# Tuning a minibinder against a PaaI family thioesterase

The target is a PaaI family thioesterase from Pseudomonadota. Its site combines a β-strand, available for backbone pairing, with neighbouring helices and loops rich in nonpolar side chains.

Target sequence: MPVLMDASQLEAFLRDEFPEAQANVTVKVDAVGEGRITVRALVDQRHLRPGNIVSGPTLMWLADCGTYLLILSQIGKVAQAVTTNLNINFLRPGMAGRDLIGEARVLKMGQRLVVAEMTIYSEGLAEPIAHVTLTYSIPPRAKDGVK

Starting binder, 76 residues: DLYYFKQFTLDIDADEFNRKVAELPENSSTTMPAGKDLTLEIIRENGLIYQILKFKDGREYRFPGGKNPLFFLLYN

Predicted starting complex, target first:
């Protein structure tokens, strides 16, 4: 399925609709394609816990934000998407001084539910730091129901 | 040890969330379950929806406000 929003459109959407979130954790889209996205979070001292390790909430935000952008890229702008389930496995410490890289893919795109996963890395390091599964509830698409 | 293996789960009823947001007056708050030992507080203030994830141990994480919270519900 061709993408309906490309990387620059997704970044503009974040900037325009969620400027407070972007000021807190800047998320960029490195690549987007059919059913897949690579996102990046810029990490600074605000995102670290004691021990100079990336905080769990920062990792969860990248997963939630990146997967939401993936959904938008596949089906277009939706107003009422709700994360109904997020399960994250914290595998290794996220390293200070490196961006976070999230590689996500759609596992199932339904009419009302989307299931996706993301693997998170410290940039330049091969071993994943977290693995996430997510379920989003989306409104019926415009063709199937007018909203 | 230099690595962790632990799991964290959020679990939100979308119909309850949407209903609570729709019914929430300006300058008011409400709560709902968000999974095991987790509560989500939802606040309407200055026309924006804010969310606070509350843990059993007393920690709280506040999410930035938005006109439609359905895009970024769970973190800051």

Every structure and outcome here reflects a computed view of the interface, not a laboratory measurement. Each variant makes swaps in the binder and is compared with its parent, the best design so far.

## 1. p.Tyr3Glu + p.Leu10Trp

Q: Which way does predicted affinity move with these swaps?

A: Nowhere much; the parent stays. In the binder's first strand, Trp10 keeps leucine's backbone bonds and reaches target Thr83, but loses target Met60 as the pose shifts. Gains and losses may cancel. Position 3 has no stable contact either way.

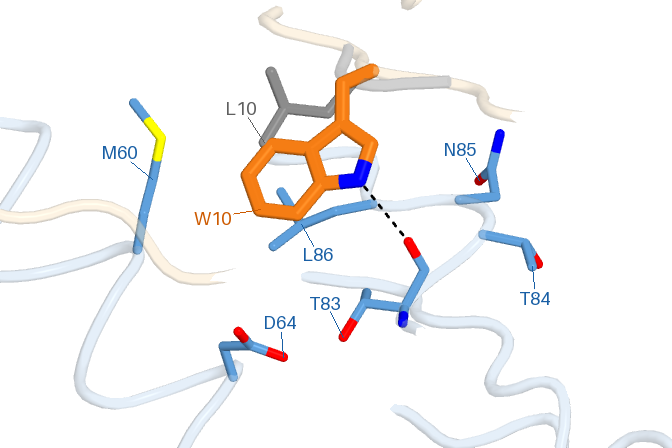
The p.Leu10Trp swap, old side chain gray and new orange, with target Met60, Thr83, Asn85 and Leu86 in blue. The close-ups each come from a single predicted structure, whose polar contacts are dashed; the text counts only contacts that most of the models share.

## 2. p.Asp11Asn

Q: Is this variant predicted to bind more strongly or more weakly than the parent?

A: Neither, so it is dropped. Asp11 only grazes the target strand, whereas Asn11 hydrogen-bonds to its Asn85. Meanwhile, binder Phe72 loses target Cys65 and Tyr68, perhaps offsetting that bond.

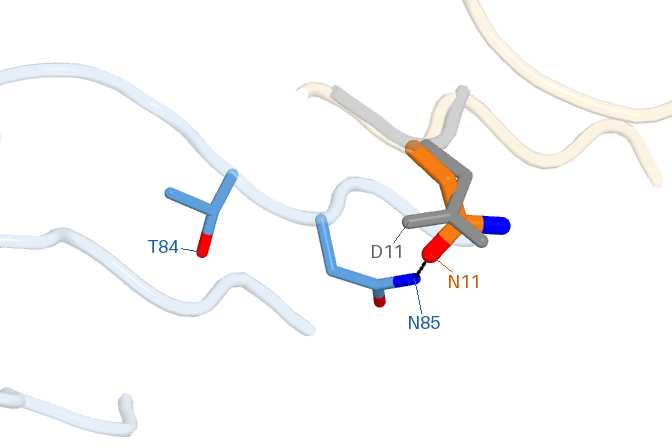
The p.Asp11Asn swap beside target Thr84 and Asn85.

## 3. p.Tyr75Phe

Q: Is this variant modelled as a stronger binder?

A: No, it does about as well, and the parent stays. This loop residue only brushes target Pro57 with or without its hydroxyl, suggesting that group contributes little here.

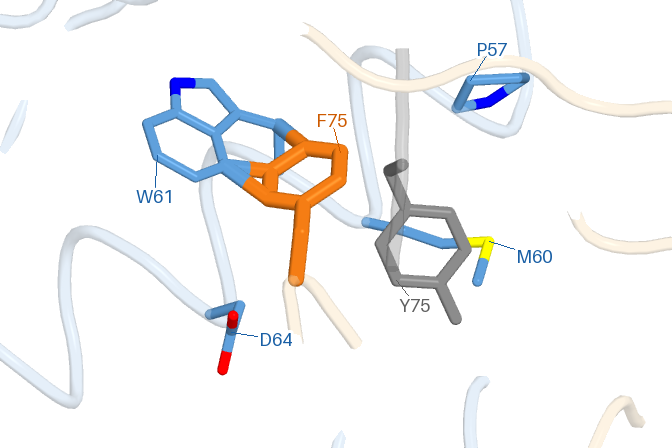
The p.Tyr75Phe swap near target Pro57, with the old binder overlaid on the new pose.

## 4. p.Phe8Tyr

Q: True or false: this swap is predicted to favor binding.

A: False; binding looks unaffected, and the parent remains. Tyr8 keeps the backbone bond to target Ile88, but its more polar ring rests against target Phe90 instead of Met60 and Ile88, apparently an even trade.

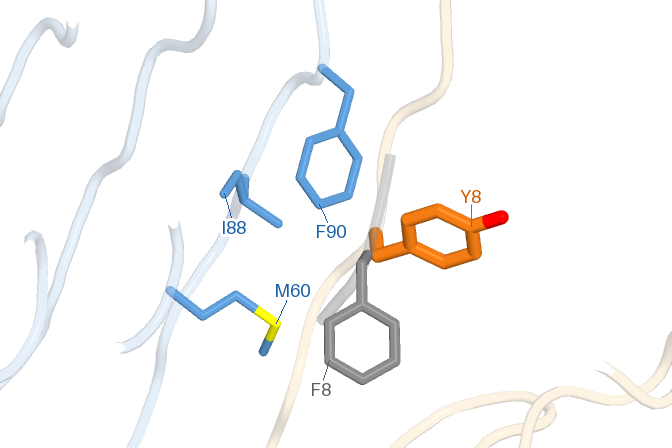
The p.Phe8Tyr swap among target Met60, Ile88 and Phe90.

## 5. p.Tyr61Gln + p.Phe71Ile

Q: Would these swaps make any difference to predicted binding?

A: Essentially none, so neither is kept. Gln61 still touches target Pro57. In the binder's tail, Ile71 gives up target Phe13 and Ala79, retains Phe18 and Tyr68, and adds a possibly compensating backbone bond to Ala81.

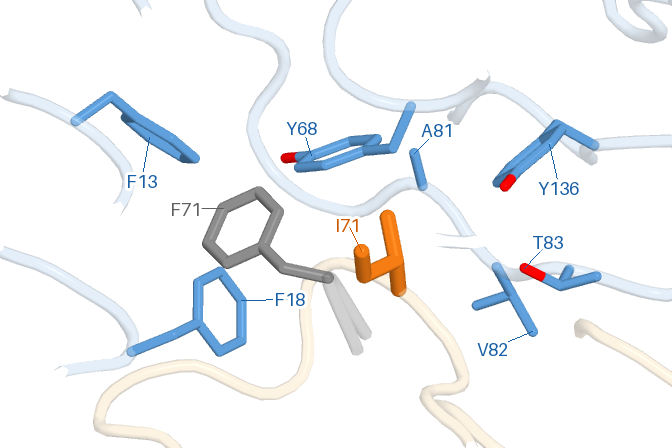
The p.Phe71Ile swap with target Phe13, Phe18, Tyr68 and Ala81.

## 6. p.Leu2Gly + p.Tyr4Phe

Q: In which direction do these swaps move computed affinity?

A: It stays about level, and the parent stands. Position 2 has no lasting contact in either form, and Phe4 loses tyrosine's packing against target Arg92 and Pro93. Those loop contacts seem dispensable.

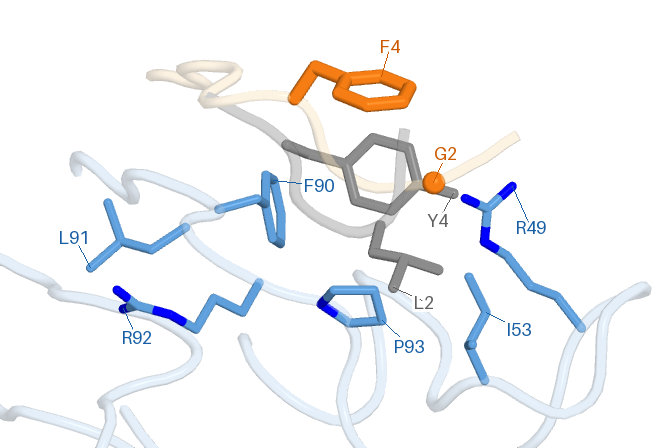
The p.Leu2Gly + p.Tyr4Phe swaps with target Arg92 and Pro93.

## 7. p.Phe8Leu + p.Gly65Pro

Q: Is this variant a stronger or weaker binder than the parent?

A: Stronger, by prediction, and it becomes the parent. Leu8 preserves phenylalanine's contacts with target Met60 and Ile88. Pro65 loses glycine's backbone bond to target Glu20, but the pose shifts: binder Leu48 meets Glu20, while binder Pro64 and Leu70 reach target Trp61. Proline may stiffen the loop helpfully, though neither swap is tested alone.

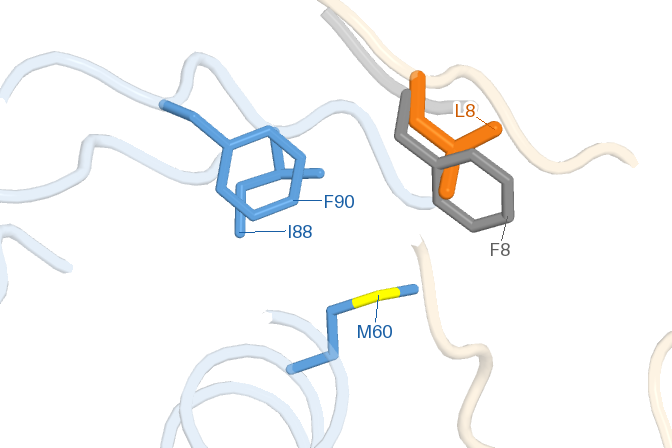
The p.Phe8Leu swap among target Met60, Ile88 and Phe90.

## 8. p.Ile12Asn

Q: Is this variant expected to bind more strongly?

A: No, more weakly, so it is discarded. Both strand residues touch target Thr84 and pair with its backbone, so the contacts do not explain the decline. Isoleucine's β-branched, nonpolar side chain may support the strand better.

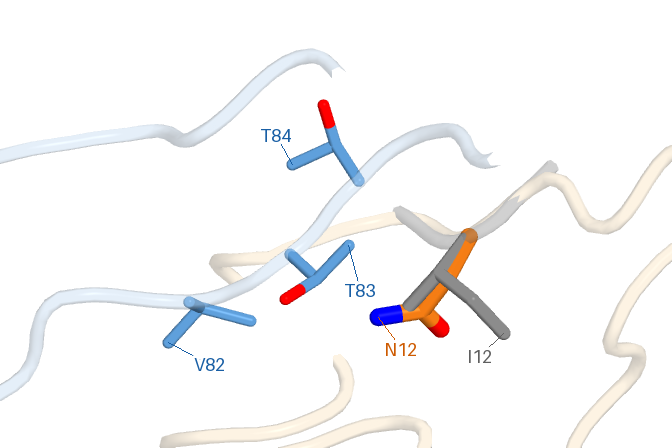
The p.Ile12Asn swap beside target Val82, Thr83 and Thr84.

## 9. p.Leu8Phe + p.Leu74Phe

Q: True or false: relative to the parent, these swaps would favor binding.

A: False; they are predicted to disfavor it and are dropped. Position 8 keeps its contacts and Phe74 newly reaches target Phe18, yet binder Leu48 and Pro64 lose target Glu20 and Trp61, respectively. Either larger ring could be disturbing the fit.

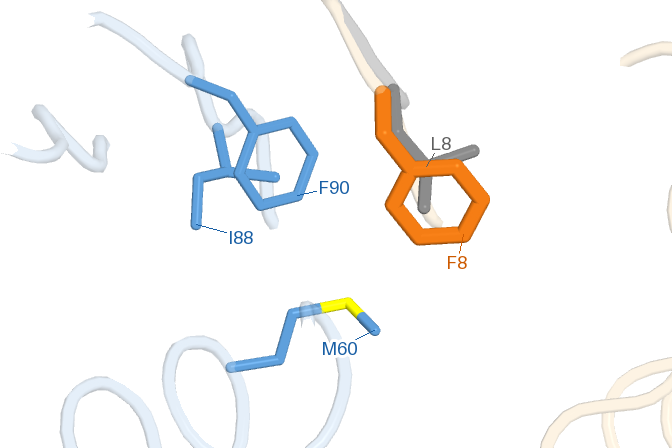
The p.Leu8Phe swap among target Met60, Ile88 and Phe90.

## 10. p.Tyr4Pro

Q: Would this variant bind any differently from the parent?

A: Not appreciably in the prediction, so the parent stays. Pro4 leaves target Arg92 and Pro93 and merely skims Arg49. As in variant 6, the tyrosine's packing appears optional.

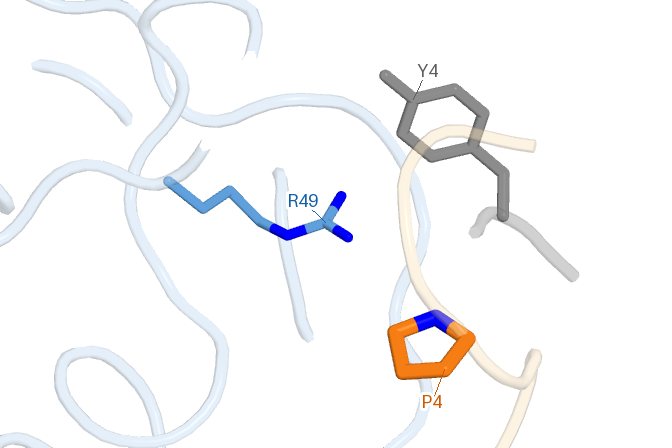
The p.Tyr4Pro swap near target Arg49, with the old binder overlaid on the new pose.

## 11. p.Leu10His

Q: Which way does modelled affinity go with this swap?

A: Sharply downward; Leu10 stays. Histidine keeps the backbone pairing with target Leu86 but loses the packing there and the backbone bond to target Asn85. Since bulkier tryptophan is tolerated in variant 1, polarity is a likelier cause than size.

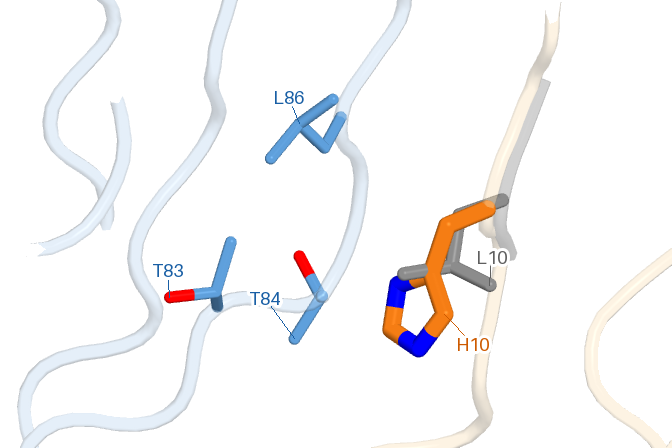
The p.Leu10His swap beside target Thr83, Thr84 and Leu86.

## 12. p.Lys6Ser + p.Gln7Ser

Q: Is predicted binding stronger or weaker with these swaps?

A: Neither; it is on par with the parent, which remains. Ser6 retains the backbone bond to target Phe90. Ser7 loses glutamine's hydrogen bonds to target Asn87 and Asn89, though it touches the latter. Backbone pairing may matter more than side chains here.

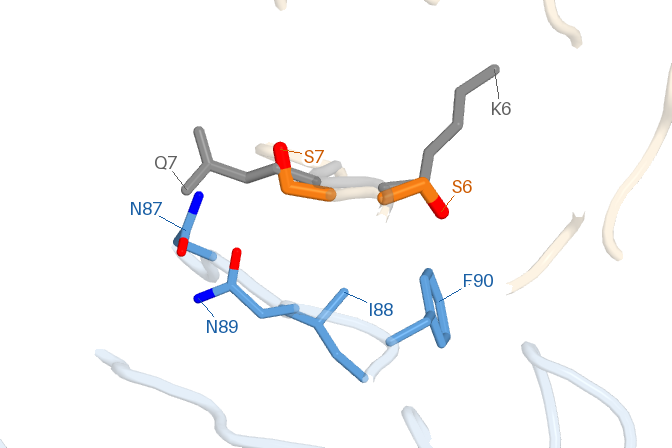
The p.Lys6Ser + p.Gln7Ser swaps opposite target Asn87, Asn89 and Phe90.

## 13. p.Asp11Asn + p.Pro69Ser

Q: Is this variant a stronger binder?

A: Yes, it is computed to be stronger and becomes the parent. Asn11 turns a glancing contact with target Asn85 into a hydrogen bond, while loop position 69 has no consistent contact before or after. The same bond brings no net gain in variant 2, so the benefit may depend on Ser69 or on the swaps inherited from variant 7.

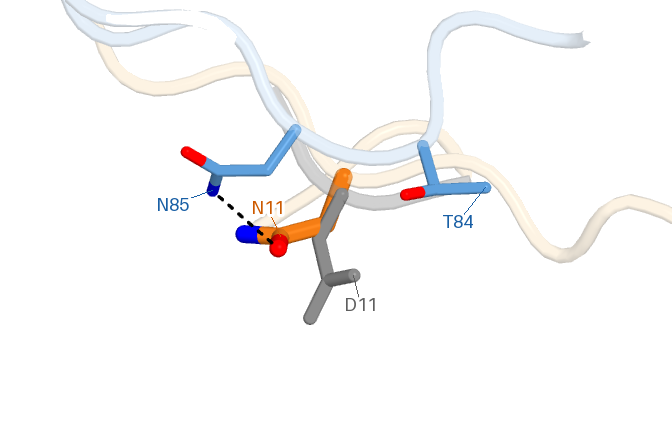
The p.Asp11Asn swap opposite target Thr84 and Asn85.

## 14. p.Ile12Thr + p.Ala14Phe

Q: True or false: these swaps are expected to favor binding.

A: False; predicted binding is far weaker, and both are dropped. Thr12 loses the backbone bond to target Thr84, and binder Leu10 and Asn11 lose their bonds to target Asn85. Helix residue Phe14 touches target Val82 as alanine does. Its bulk may pry the strands apart, or position 12 may again suffer from a polar side chain.

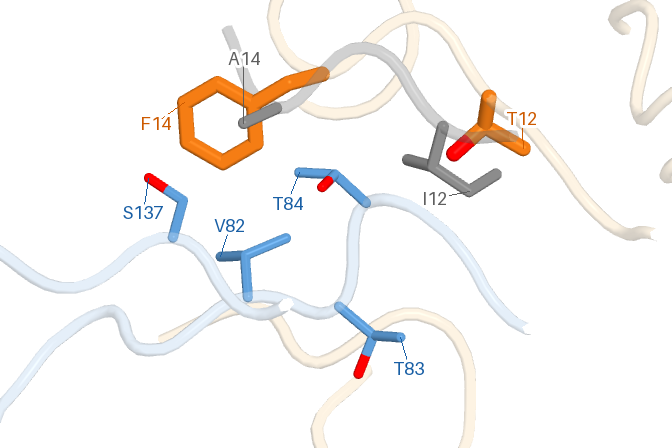
The p.Ile12Thr + p.Ala14Phe swaps with target Val82, Thr83 and Thr84.

## 15. p.Asn18Leu

Q: Would this swap change how tightly the binder is predicted to hold the target?

A: Yes, it would hold more tightly, and the variant becomes the parent. On the binder's helix, Asn18 scarcely reaches target Val82, whereas Leu18 settles against both Val82 and Gln80. A nonpolar side chain plausibly suits the valine better. Binder Tyr75 also gains contact with target Ala79.

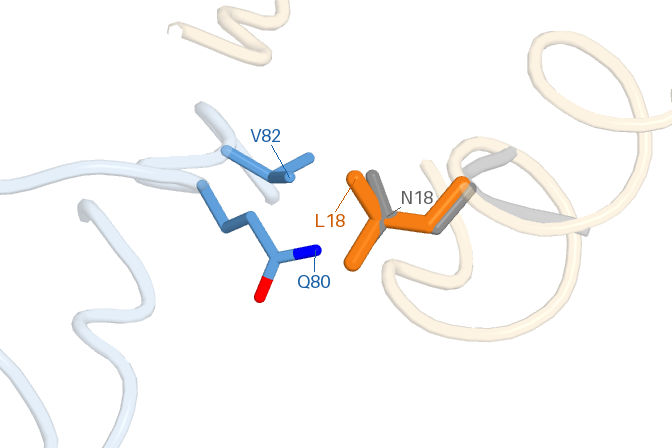
The p.Asn18Leu swap beside target Gln80 and Val82.

## 16. p.Tyr61Glu + p.Phe63Tyr

Q: Where does predicted affinity move with these swaps?

A: Steeply downward, so the parent stays. In the binder's fifth strand, Glu61 keeps target Pro57 but loses Gly56 and Met60. Tyr63 loses phenylalanine's hold on target Pro57 and Met60, and the pose shifts. This nonpolar patch probably suits a charge or an added hydroxyl poorly. Neither swap is isolated, although neutral Gln61 is tolerated in variant 5.

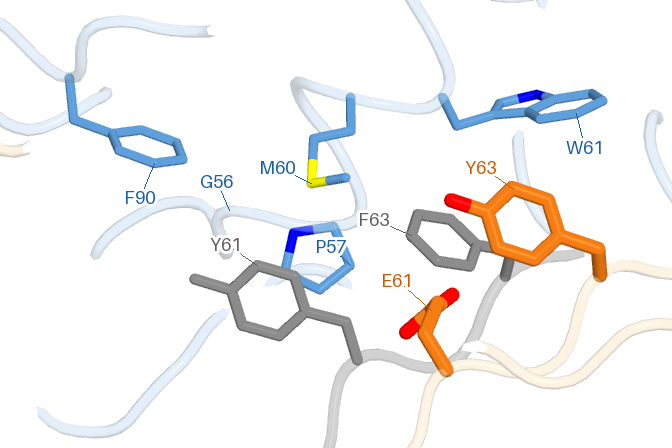
The p.Tyr61Glu + p.Phe63Tyr swaps with target Gly56, Pro57 and Met60.

## What this target wants

The best design is variant 15, carrying p.Phe8Leu + p.Asp11Asn + p.Asn18Leu + p.Gly65Pro + p.Pro69Ser. It is predicted to bind far better than the start, with a confidently modelled interface.

Final sequence: DLYYFKQLTLNIDADEFLRKVAELPENSSTTMPAGKDLTLEIIRENGLIYQILKFKDGREYRFPPGKNSLFFLLYN

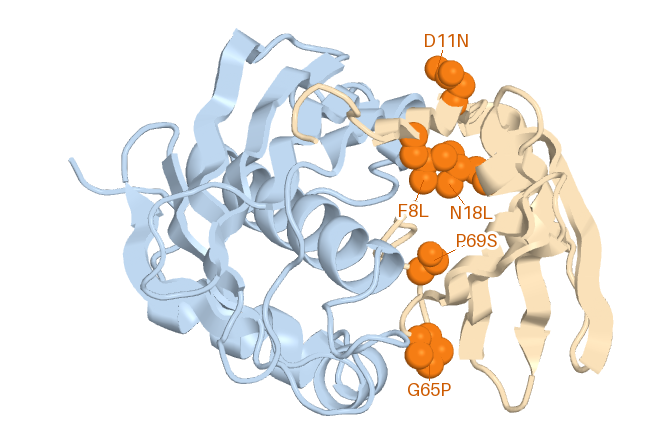
The final complex, with the target pale blue, the binder pale orange and side chains that differ from the start as orange spheres.

The predictions favor a binder strand whose positions 6, 8, 10 and 12 pair with the backbone of target Phe90, Ile88, Leu86 and Thr84. Nonpolar side chains suit this strand at Leu8, Leu10 and Ile12, while the amide of binder Asn11 bonds to target Asn85.

Around the strand, they favor nonpolar packing. Binder Ala14, Phe17 and Leu18 gather around target Val82, and binder Tyr61 and Phe63 cover target Pro57 and Met60. Binder Pro64 and Leu70 meet target Trp61, in a loop that also carries Pro65 and Ser69. Binder positions 2–4, 6 and 7 tolerate the swaps tried.

The predictions argue against polar replacements at positions 10 and 12. On the less certain evidence of paired swaps, they also disfavor extra bulk at 14, phenylalanines at both 8 and 74, and a charge at 61 combined with a hydroxyl at 63.